User: A tryptophan, the only one in the chain, sits in a helix of my target, a DUF952 domain-containing protein. My binder is an antibody Fv.

Target: MIRKLLEIDLLFTLIRKEDWKAFSESGIFEPDSLEEQGYIQCFLGSQIQEAANSFFSKENDLLLIVIDPLRLQVPIKHEKEGDQTYPNVYGSFSIDAIIDRIVLRKGKKGDFSVKVKHFD

Starting design: VH: EVQLVQSGAEVKKPGSSVKVSCKASGGTFSSDSFSWVRQAPGQGLEWMGVITLYFDLTNYAQKFQGRVTITADESTSTAYMELSSLRSEDTAVYYCARARAGSFGLLSWGQGTLVTVSS VL: NFMLTQPHSVSESPGKTVTISCTRSSGVIIEFSVQWYQQRPGSAPTTVIYENNKRPSGVPDRFSGSIDSSSNSASLTISGLKTEDEADYYCQSYDVRLETSVFGGGTKLTVL

Computed backbone of the complex, before any changes:
């Protein structure tokens, strides 16, 4: 029974640490990517490490945003990009849907090392 | 509604270790964070650390770094806090609390476990 | 690191309103959620406010929380004071950048 409760998929996205202040003040999560491309690219837990190292390789620190999809009022579309399929969120949303924020730091090898405990 | 039940009171000698358990029921264990907070007699609340269960991550207060270990067993829905090299000033009530992710707000509290360290 | 400063004690009469302050020493309080806990003597704490101004189920609406960015402080307001409100009150915030949580020193509320 516990294993079935662990199968609830969370969504994740990555921002720079300095970007959070504006969202905390407005109460709305609305990164620049939403206006630029019409959606917020999000990740499953298994995709975070590669995404951090591929899309944010120049950053030393990142803020991992943990999203409860049951609190979203906007569509989530699973869209293929290269070899990966990403859960893209089509709209801004209340920061009440953000259930955790985690600092990711590069390790001694200069890469992000992220171990997300899988829910299966 | 999550309920948290802690292990019973303990009397320990200086230099020994204590491991306090915190069993969660009535909710989702693996999607929450669990914090440990202590309170020495007549004193305020002091944060010791947190475990974030859906992410293999623990954070400890600097004061306890090297002496505290926070773990969890998902199969029994139980969180643990172990404090080593006990001193008399570690005499306190130790609380577990379920933290809401995103703010680490402590929404549910265990009943507390008195740990007395005496020679 | 930072401190959360609360008054040591406050008192007020039944039926009146009290406000307990919680001032952050450094950093910006609005960036991190503030919680408030009530602790009666001999009891575990209970949560009366989380995420600045939200009440858990079962907490009466006479308890409210607010943030004042200009003074870098949070406030717990209790209106219609009752004798059962007599307790210690702690504010708390978790700073994700510092990976640390801080409690205020606590405020003893006396209802005269």
């Amino acid at each position: 029974m516990i294993r079935k409760l662990l199968e609830i998929d969370l969504l994740f996205t990555l921002i720079r640490k300095e970007d959070w202040k504006a969202f905390s003040e407005s109460g709305i999560f609305e990164p620049d990517s939403l206006e630029e491309q019409g959606y917020i690219q999000c990740f499953l837990g298994s995709q975070i490490q590669e995404a951090a190292n591929s899309f944010f390789s120049k950053e030393n620190d990142l803020l991992l945003i943990v999203i409860d999809p049951l609190r979203l009022q906007v569509p989530i579309k699973h869209e293929k990009e290269g070899d990966q399929t990403y859960p893209n969120v089509y709209g801004s949303f209340s920061i009440d849907a953000i259930i955790d924020r985690i600092v990711l730091r590069k390790g001694k090898k200069g890469d992000f090392s992220v171990k997300v405990k899988h829910f299966d | 509604e999550v309920q948290l039940v802690q292990s019973g009171a303990e009397v320990k000698k200086p230099g020994s270790s204590v491991k306090v358990s915190c069993k969660a029921s009535g909710g989702t264990f693996s999607s929450d964070s669990f914090s440990w907070v202590r309170q020495a007699p007549g004193q305020g609340l002091e944060w010791m650390g947190v475990i974030t269960l859906y992410f293999d991550l623990t954070n400890y207060a600097q004061k306890f770094q090297g002496r505290v270990t926070i773990t969890a067993d998902e199969s029994t829905s139980t969180a643990y806090m172990e404090l080593s090299s006990l001193r008399s000033e570690d005499t306190a009530v130790y609380y577990c609390a379920r933290a809401r992710a995103g703010s680490f707000g402590l929404l549910s509290w265990g009943q507390g476990t008195l740990v007395t360290v005496s020679s | 690191n930072f401190m959360l400063t609360q008054p040591h004690s406050v008192s007020e009469s039944p039926g009146k309103t009290v406000t307990i302050s919680c001032t952050r020493s450094s950093g910006v309080i609005i960036e991190f959620s503030v919680q408030w806990y009530q602790q009666r003597p001999g009891s575990a704490p209970t949560t009366v406010i989380y995420e600045n101004n939200k009440r858990p189920s079962g907490v009466p609406d006479r308890f409210s929380g607010s943030i004042d960015s200009s003074s870098n402080s949070a406030s717990l307001t209790i209106s219609g004071l009752k004798t059962e409100d007599e307790a210690d009150y702690y504010c708390q915030s978790y700073d994700v950048r510092l990976e640390t949580s801080v409690f205020g020193g606590g405020t003893k509320l006396t209802v005269l």

How should I read the trials?

Advisor: Every structure and outcome here is a computed prediction, unchecked by experiment. Each trial modifies the reference, the best design so far. Numbering is sequential along each chain; antibody residues are marked heavy-chain or light-chain, and unmarked residues are the target's.

User: Heavy-chain A101 lies against I99 and D100, while light-chain E31 touches K21 and hydrogen-bonds to W20 through its backbone. Say whether heavy-chain A101→Y/light-chain E31→L raises binding.

Advisor: It doesn't; predicted binding falls sharply. No reliable pose emerges, so contacts cannot explain why.

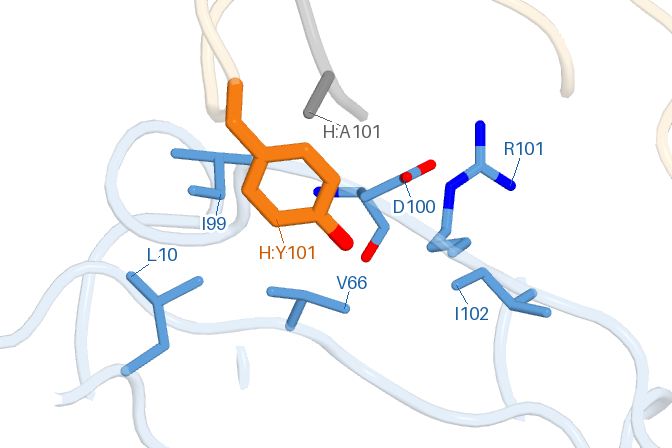
Heavy-chain A101→Y is overlaid on the earlier pose near I99 and D100, with the old side chain gray, the new orange and target residues blue. These views use one predicted model apiece and draw its polar contacts as dashes; the text counts only contacts that most of the models share.

User: The backbone of heavy-chain G102 hydrogen-bonds to I99 and R101. Would heavy-chain G102→S/light-chain E31→L be a gain or a loss?

Advisor: A predicted loss. The antibody's placement is uncertain, and neither mutation can be blamed alone.

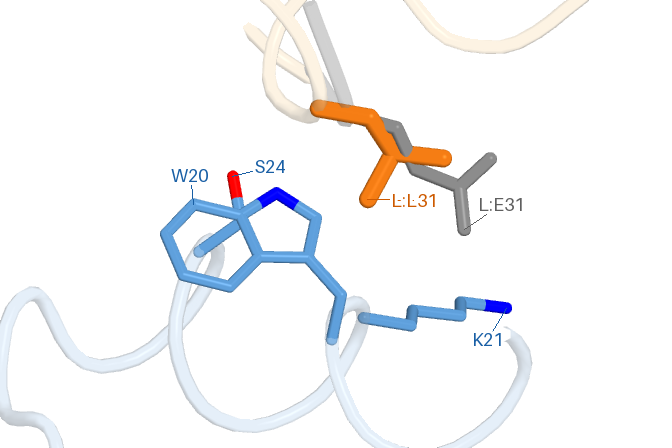
Light-chain E31→L is shown with W20, K21 and S24.

User: Light-chain I30 grazes S24 and E25, and light-chain K54 forms a salt bridge with D96. What happens with light-chain I30→N/K54→R?

Advisor: Predicted binding decreases. Arginine preserves the charge, but without a dependable pose the cause stays open.

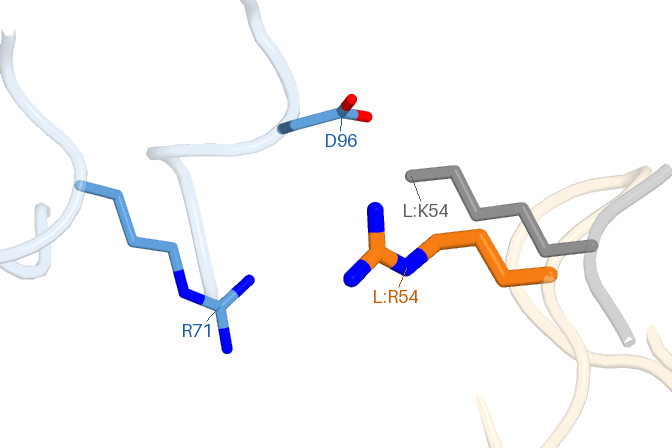
Light-chain K54→R is shown with R71 and D96.

User: Heavy-chain Y54 contacts V66 and F119 and hydrogen-bonds to D100 and K117. Following heavy-chain Y54→L/light-chain I30→G, how does the binder compare?

Advisor: It is predicted to bind better and becomes the reference. Leucine keeps the backbone bond with K117 and meets V116; glycine makes no lasting contact. Heavy-chain F55 takes up V66, and light-chain E31 and F32 settle against W20, so the pair may let neighbouring side chains fit better.

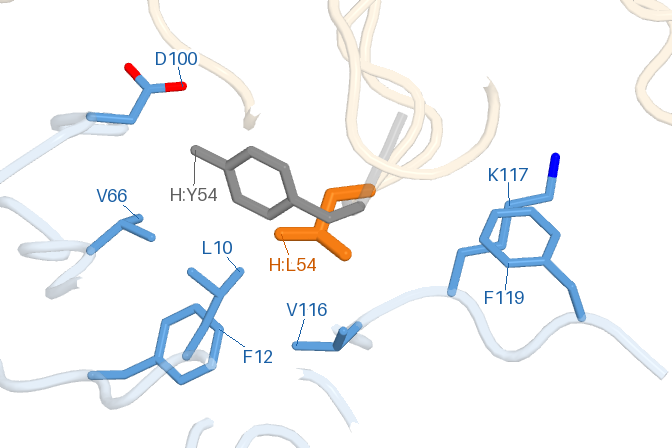
Heavy-chain Y54→L is shown with V66, D100, V116 and K117.

User: Heavy-chain F104 rests on D100, and light-chain R97 on K17. In which direction does heavy-chain F104→S/light-chain R97→F push binding?

Advisor: Upward, in the prediction, and both carry forward. Serine only brushes I99. The new phenylalanine lies against K17 and L63, its backbone bonding to R105. Removing a positive charge beside a lysine while covering a leucine plausibly helps, as may taking a greasy ring off an aspartate.

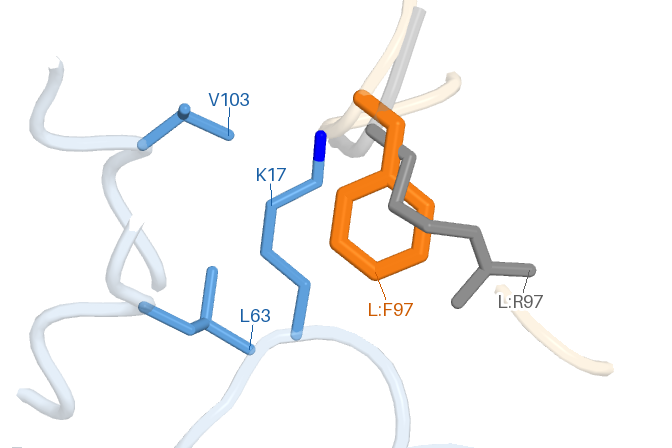
Light-chain R97→F is shown with K17, L63 and V103.

User: Heavy-chain A101 now sits against I99 and D100, and light-chain V28 just reaches K21. After heavy-chain A101→G/light-chain V28→T, does binding go down?

Advisor: No, predicted binding rises greatly, making this the reference. Threonine's hydroxyl hydrogen-bonds to K21. Glycine itself makes little contact, but heavy-chain S103 and S104 gain bonds to the backbones of R101 and I99, respectively. Losing the methyl may let this loop, CDR-H3, settle along the target's strand, though either mutation could drive the gain.

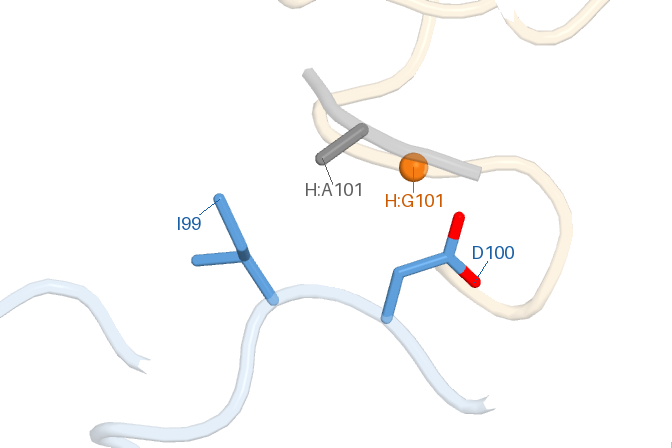
Heavy-chain A101→G is shown with I99 and D100.

User: Heavy-chain S103 hydrogen-bonds to D100 and R101, and light-chain T28 to K21. Say whether heavy-chain S103→Q/light-chain T28→Y raises binding.

Advisor: It doesn't; modelled binding drops steeply. Glutamine retains only some of serine's bonds, and tyrosine touches K21 and E25 without the hydrogen bond. Short polar side chains probably fit these spots better.

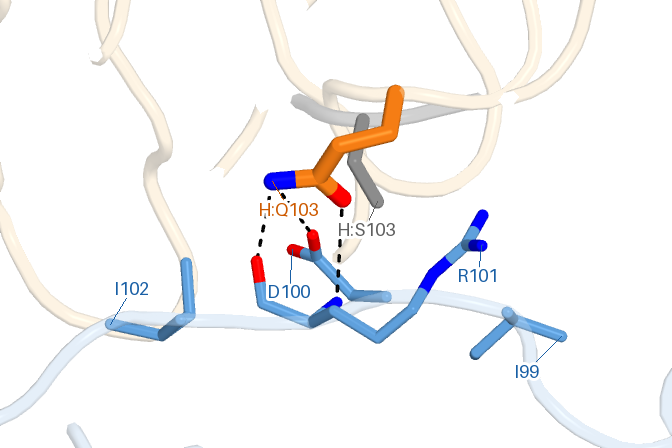
Heavy-chain S103→Q is shown with I99, D100, R101 and I102.

User: Light-chain E99 forms a salt bridge with R105. Changing that same serine too, would heavy-chain S103→V/light-chain E99→S be a gain or a loss?

Advisor: A large predicted loss. Neither new residue holds a contact, and heavy-chain S104 loses its bond to I99. Giving up both a hydroxyl and a charge pair is the likely cost.

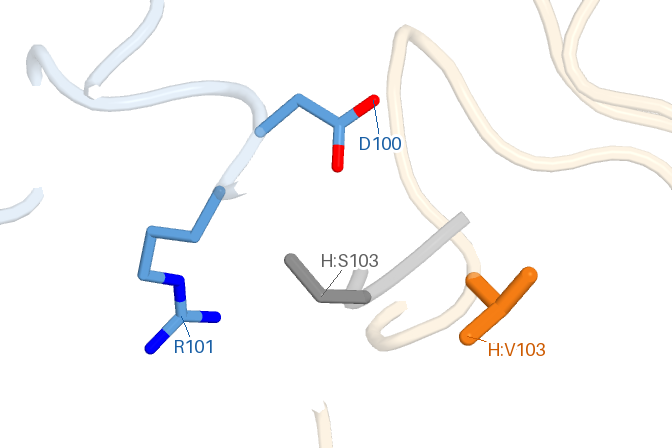
Heavy-chain S103→V is shown with D100 and R101.

User: Heavy-chain G101 skims I99 and D100, near that serine's bonds. I'm planning heavy-chain G101→Y/S103→L. What happens to binding?

Advisor: It is expected to decrease. Tyrosine leans on I99, but leucine hardly reaches D100, and heavy-chain R100 and S104 lose their holds on I99. Added bulk apparently cannot replace the hydrogen bonds.

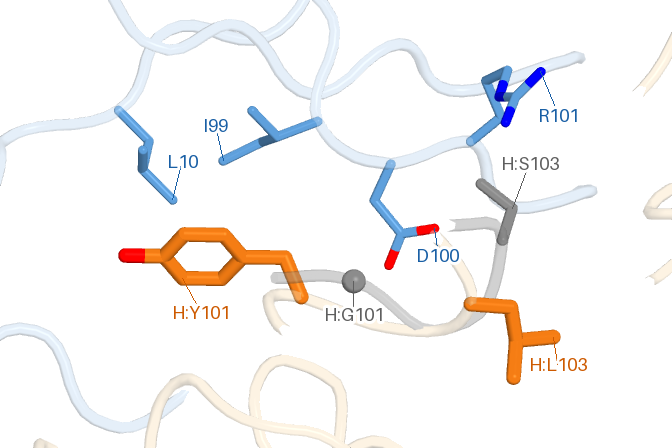
Heavy-chain G101→Y/S103→L is shown with L10, I99, D100 and R101.

User: Heavy-chain S30 touches F119, and light-chain F97 covers K17, L63 and V103. Following heavy-chain S30→N/light-chain F97→Q, how does the binder compare?

Advisor: It is predicted to bind worse than the reference. Asparagine finds no stable partner. Glutamine hydrogen-bonds to K17 but leaves L63 and V103, suggesting that this patch prefers nonpolar cover.

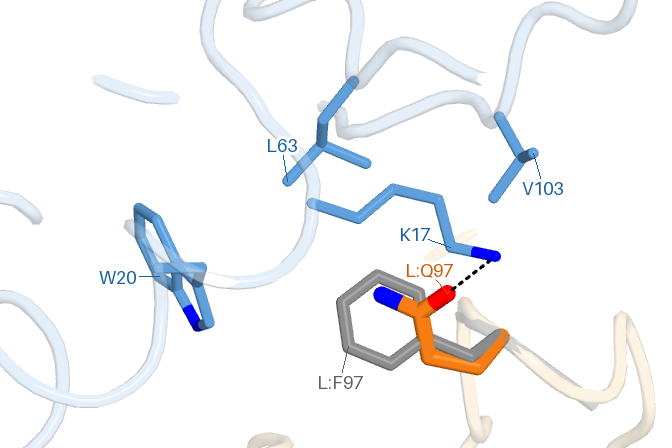
Light-chain F97→Q is shown with K17, W20, L63 and V103.

User: Heavy-chain T52 grazes D100, and heavy-chain L54 nestles against L10, F12 and V116. Which way does heavy-chain T52→Y/L54→M push binding?

Advisor: Downward, as modelled. Methionine keeps leucine's contacts, and tyrosine presses on D100 and I102. However, heavy-chain S103 loses its backbone bond to D100 and light-chain F97 leaves V103, so the extra bulk may shift the interface.

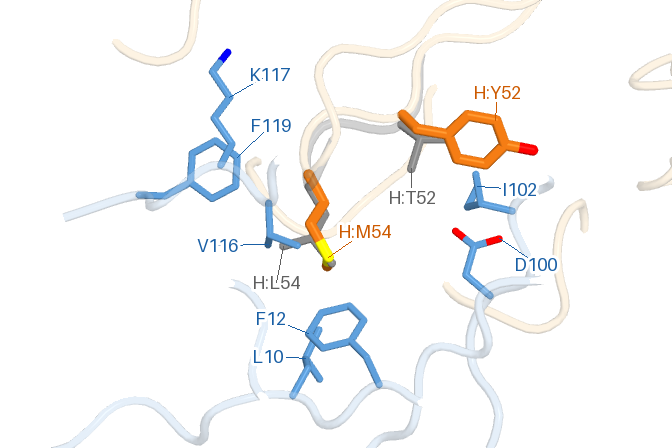
Heavy-chain T52→Y/L54→M is shown with L10, F12, D100, I102 and V116.

User: Take the glycine skimming I99 and the phenylalanine covering L63 and V103. After heavy-chain G101→R/light-chain F97→R, does binding go down?

Advisor: Yes, predicted binding falls a long way. Heavy-chain R101 reaches L6, L10 and I99, but its loop loses backbone bonds to D100. Light-chain R97 retains only K17. A displaced loop and lost hydrophobic contact may both contribute.

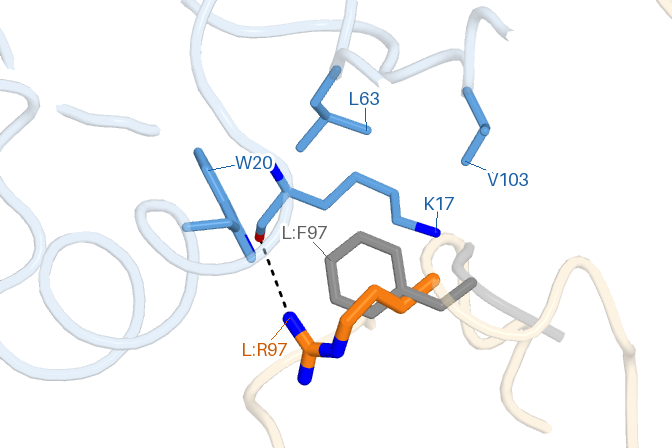
Light-chain F97→R is shown with K17, W20, L63 and V103.

User: Heavy-chain G102 bonds through its backbone to D100, and light-chain E31 lies against W20 and K21. Say whether heavy-chain G102→I/light-chain E31→H raises binding.

Advisor: It doesn't; computed binding is much lower. Both backbones keep their bonds, isoleucine rests on D100, and histidine bonds to E25. Yet histidine no longer lies against W20, while heavy-chain S103 and light-chain T28 lose hydrogen bonds, perhaps outweighing the additions.

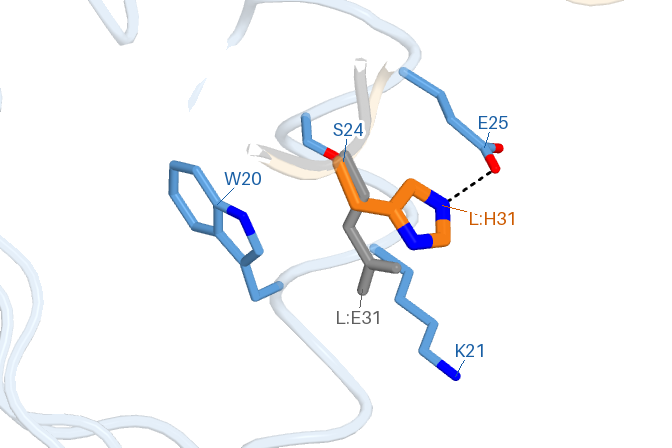
Light-chain E31→H is shown with W20, K21, S24 and E25.

User: Light-chain K54 pairs with D96, and light-chain V96 touches R101. Would light-chain K54→L/V96→L be a gain or a loss?

Advisor: A predicted loss. Both leucines keep those neighbours, and light-chain L96 adds L63, but the salt bridge disappears, which probably costs more.

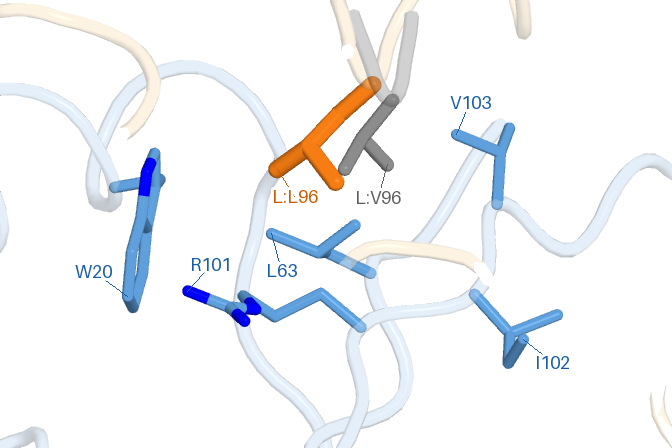
Light-chain V96→L is shown with W20, L63 and R101.

User: Which design is best overall, and what does this target want?

Advisor: The best carries heavy-chain Y54→L/A101→G/F104→S and light-chain V28→T/I30→G/R97→F. It has a confidently modelled interface and is predicted to bind far better than the start.

Best design: VH: EVQLVQSGAEVKKPGSSVKVSCKASGGTFSSDSFSWVRQAPGQGLEWMGVITLLFDLTNYAQKFQGRVTITADESTSTAYMELSSLRSEDTAVYYCARARGGSSGLLSWGQGTLVTVSS VL: NFMLTQPHSVSESPGKTVTISCTRSSGTIGEFSVQWYQQRPGSAPTTVIYENNKRPSGVPDRFSGSIDSSSNSASLTISGLKTEDEADYYCQSYDVFLETSVFGGGTKLTVL

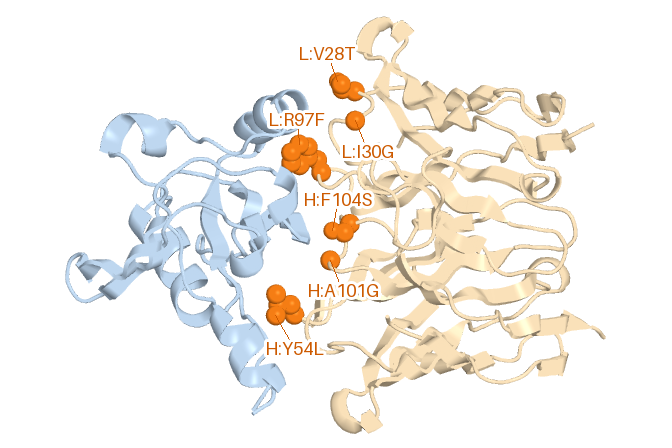
The whole complex shows the target pale blue and the binder pale orange, with side chains that differ from the start as orange spheres.

Because mutations come in pairs, preferences at single positions are inferences. The predictions favor small residues along the I99–R101 strand: glycines at heavy-chain 101 and 102, and hydrogen-bonding serines at heavy-chain 103 and 104. They favor hydrophobic side chains on either side, with heavy-chain L54 and F55 on the patch around F12 and V116, and light-chain F97 over L63 and V103.

At the tryptophan's helix, they favor light-chain E31 and F32 against W20, and the short hydroxyl of light-chain T28 at K21. They also favor keeping the salt bridges from light-chain K54 to D96 and light-chain E99 to R105. They disfavor bulk in the CDR-H3 stretch, polar or charged replacements for light-chain F97, and extra packing bought at the expense of the loop's hydrogen bonds.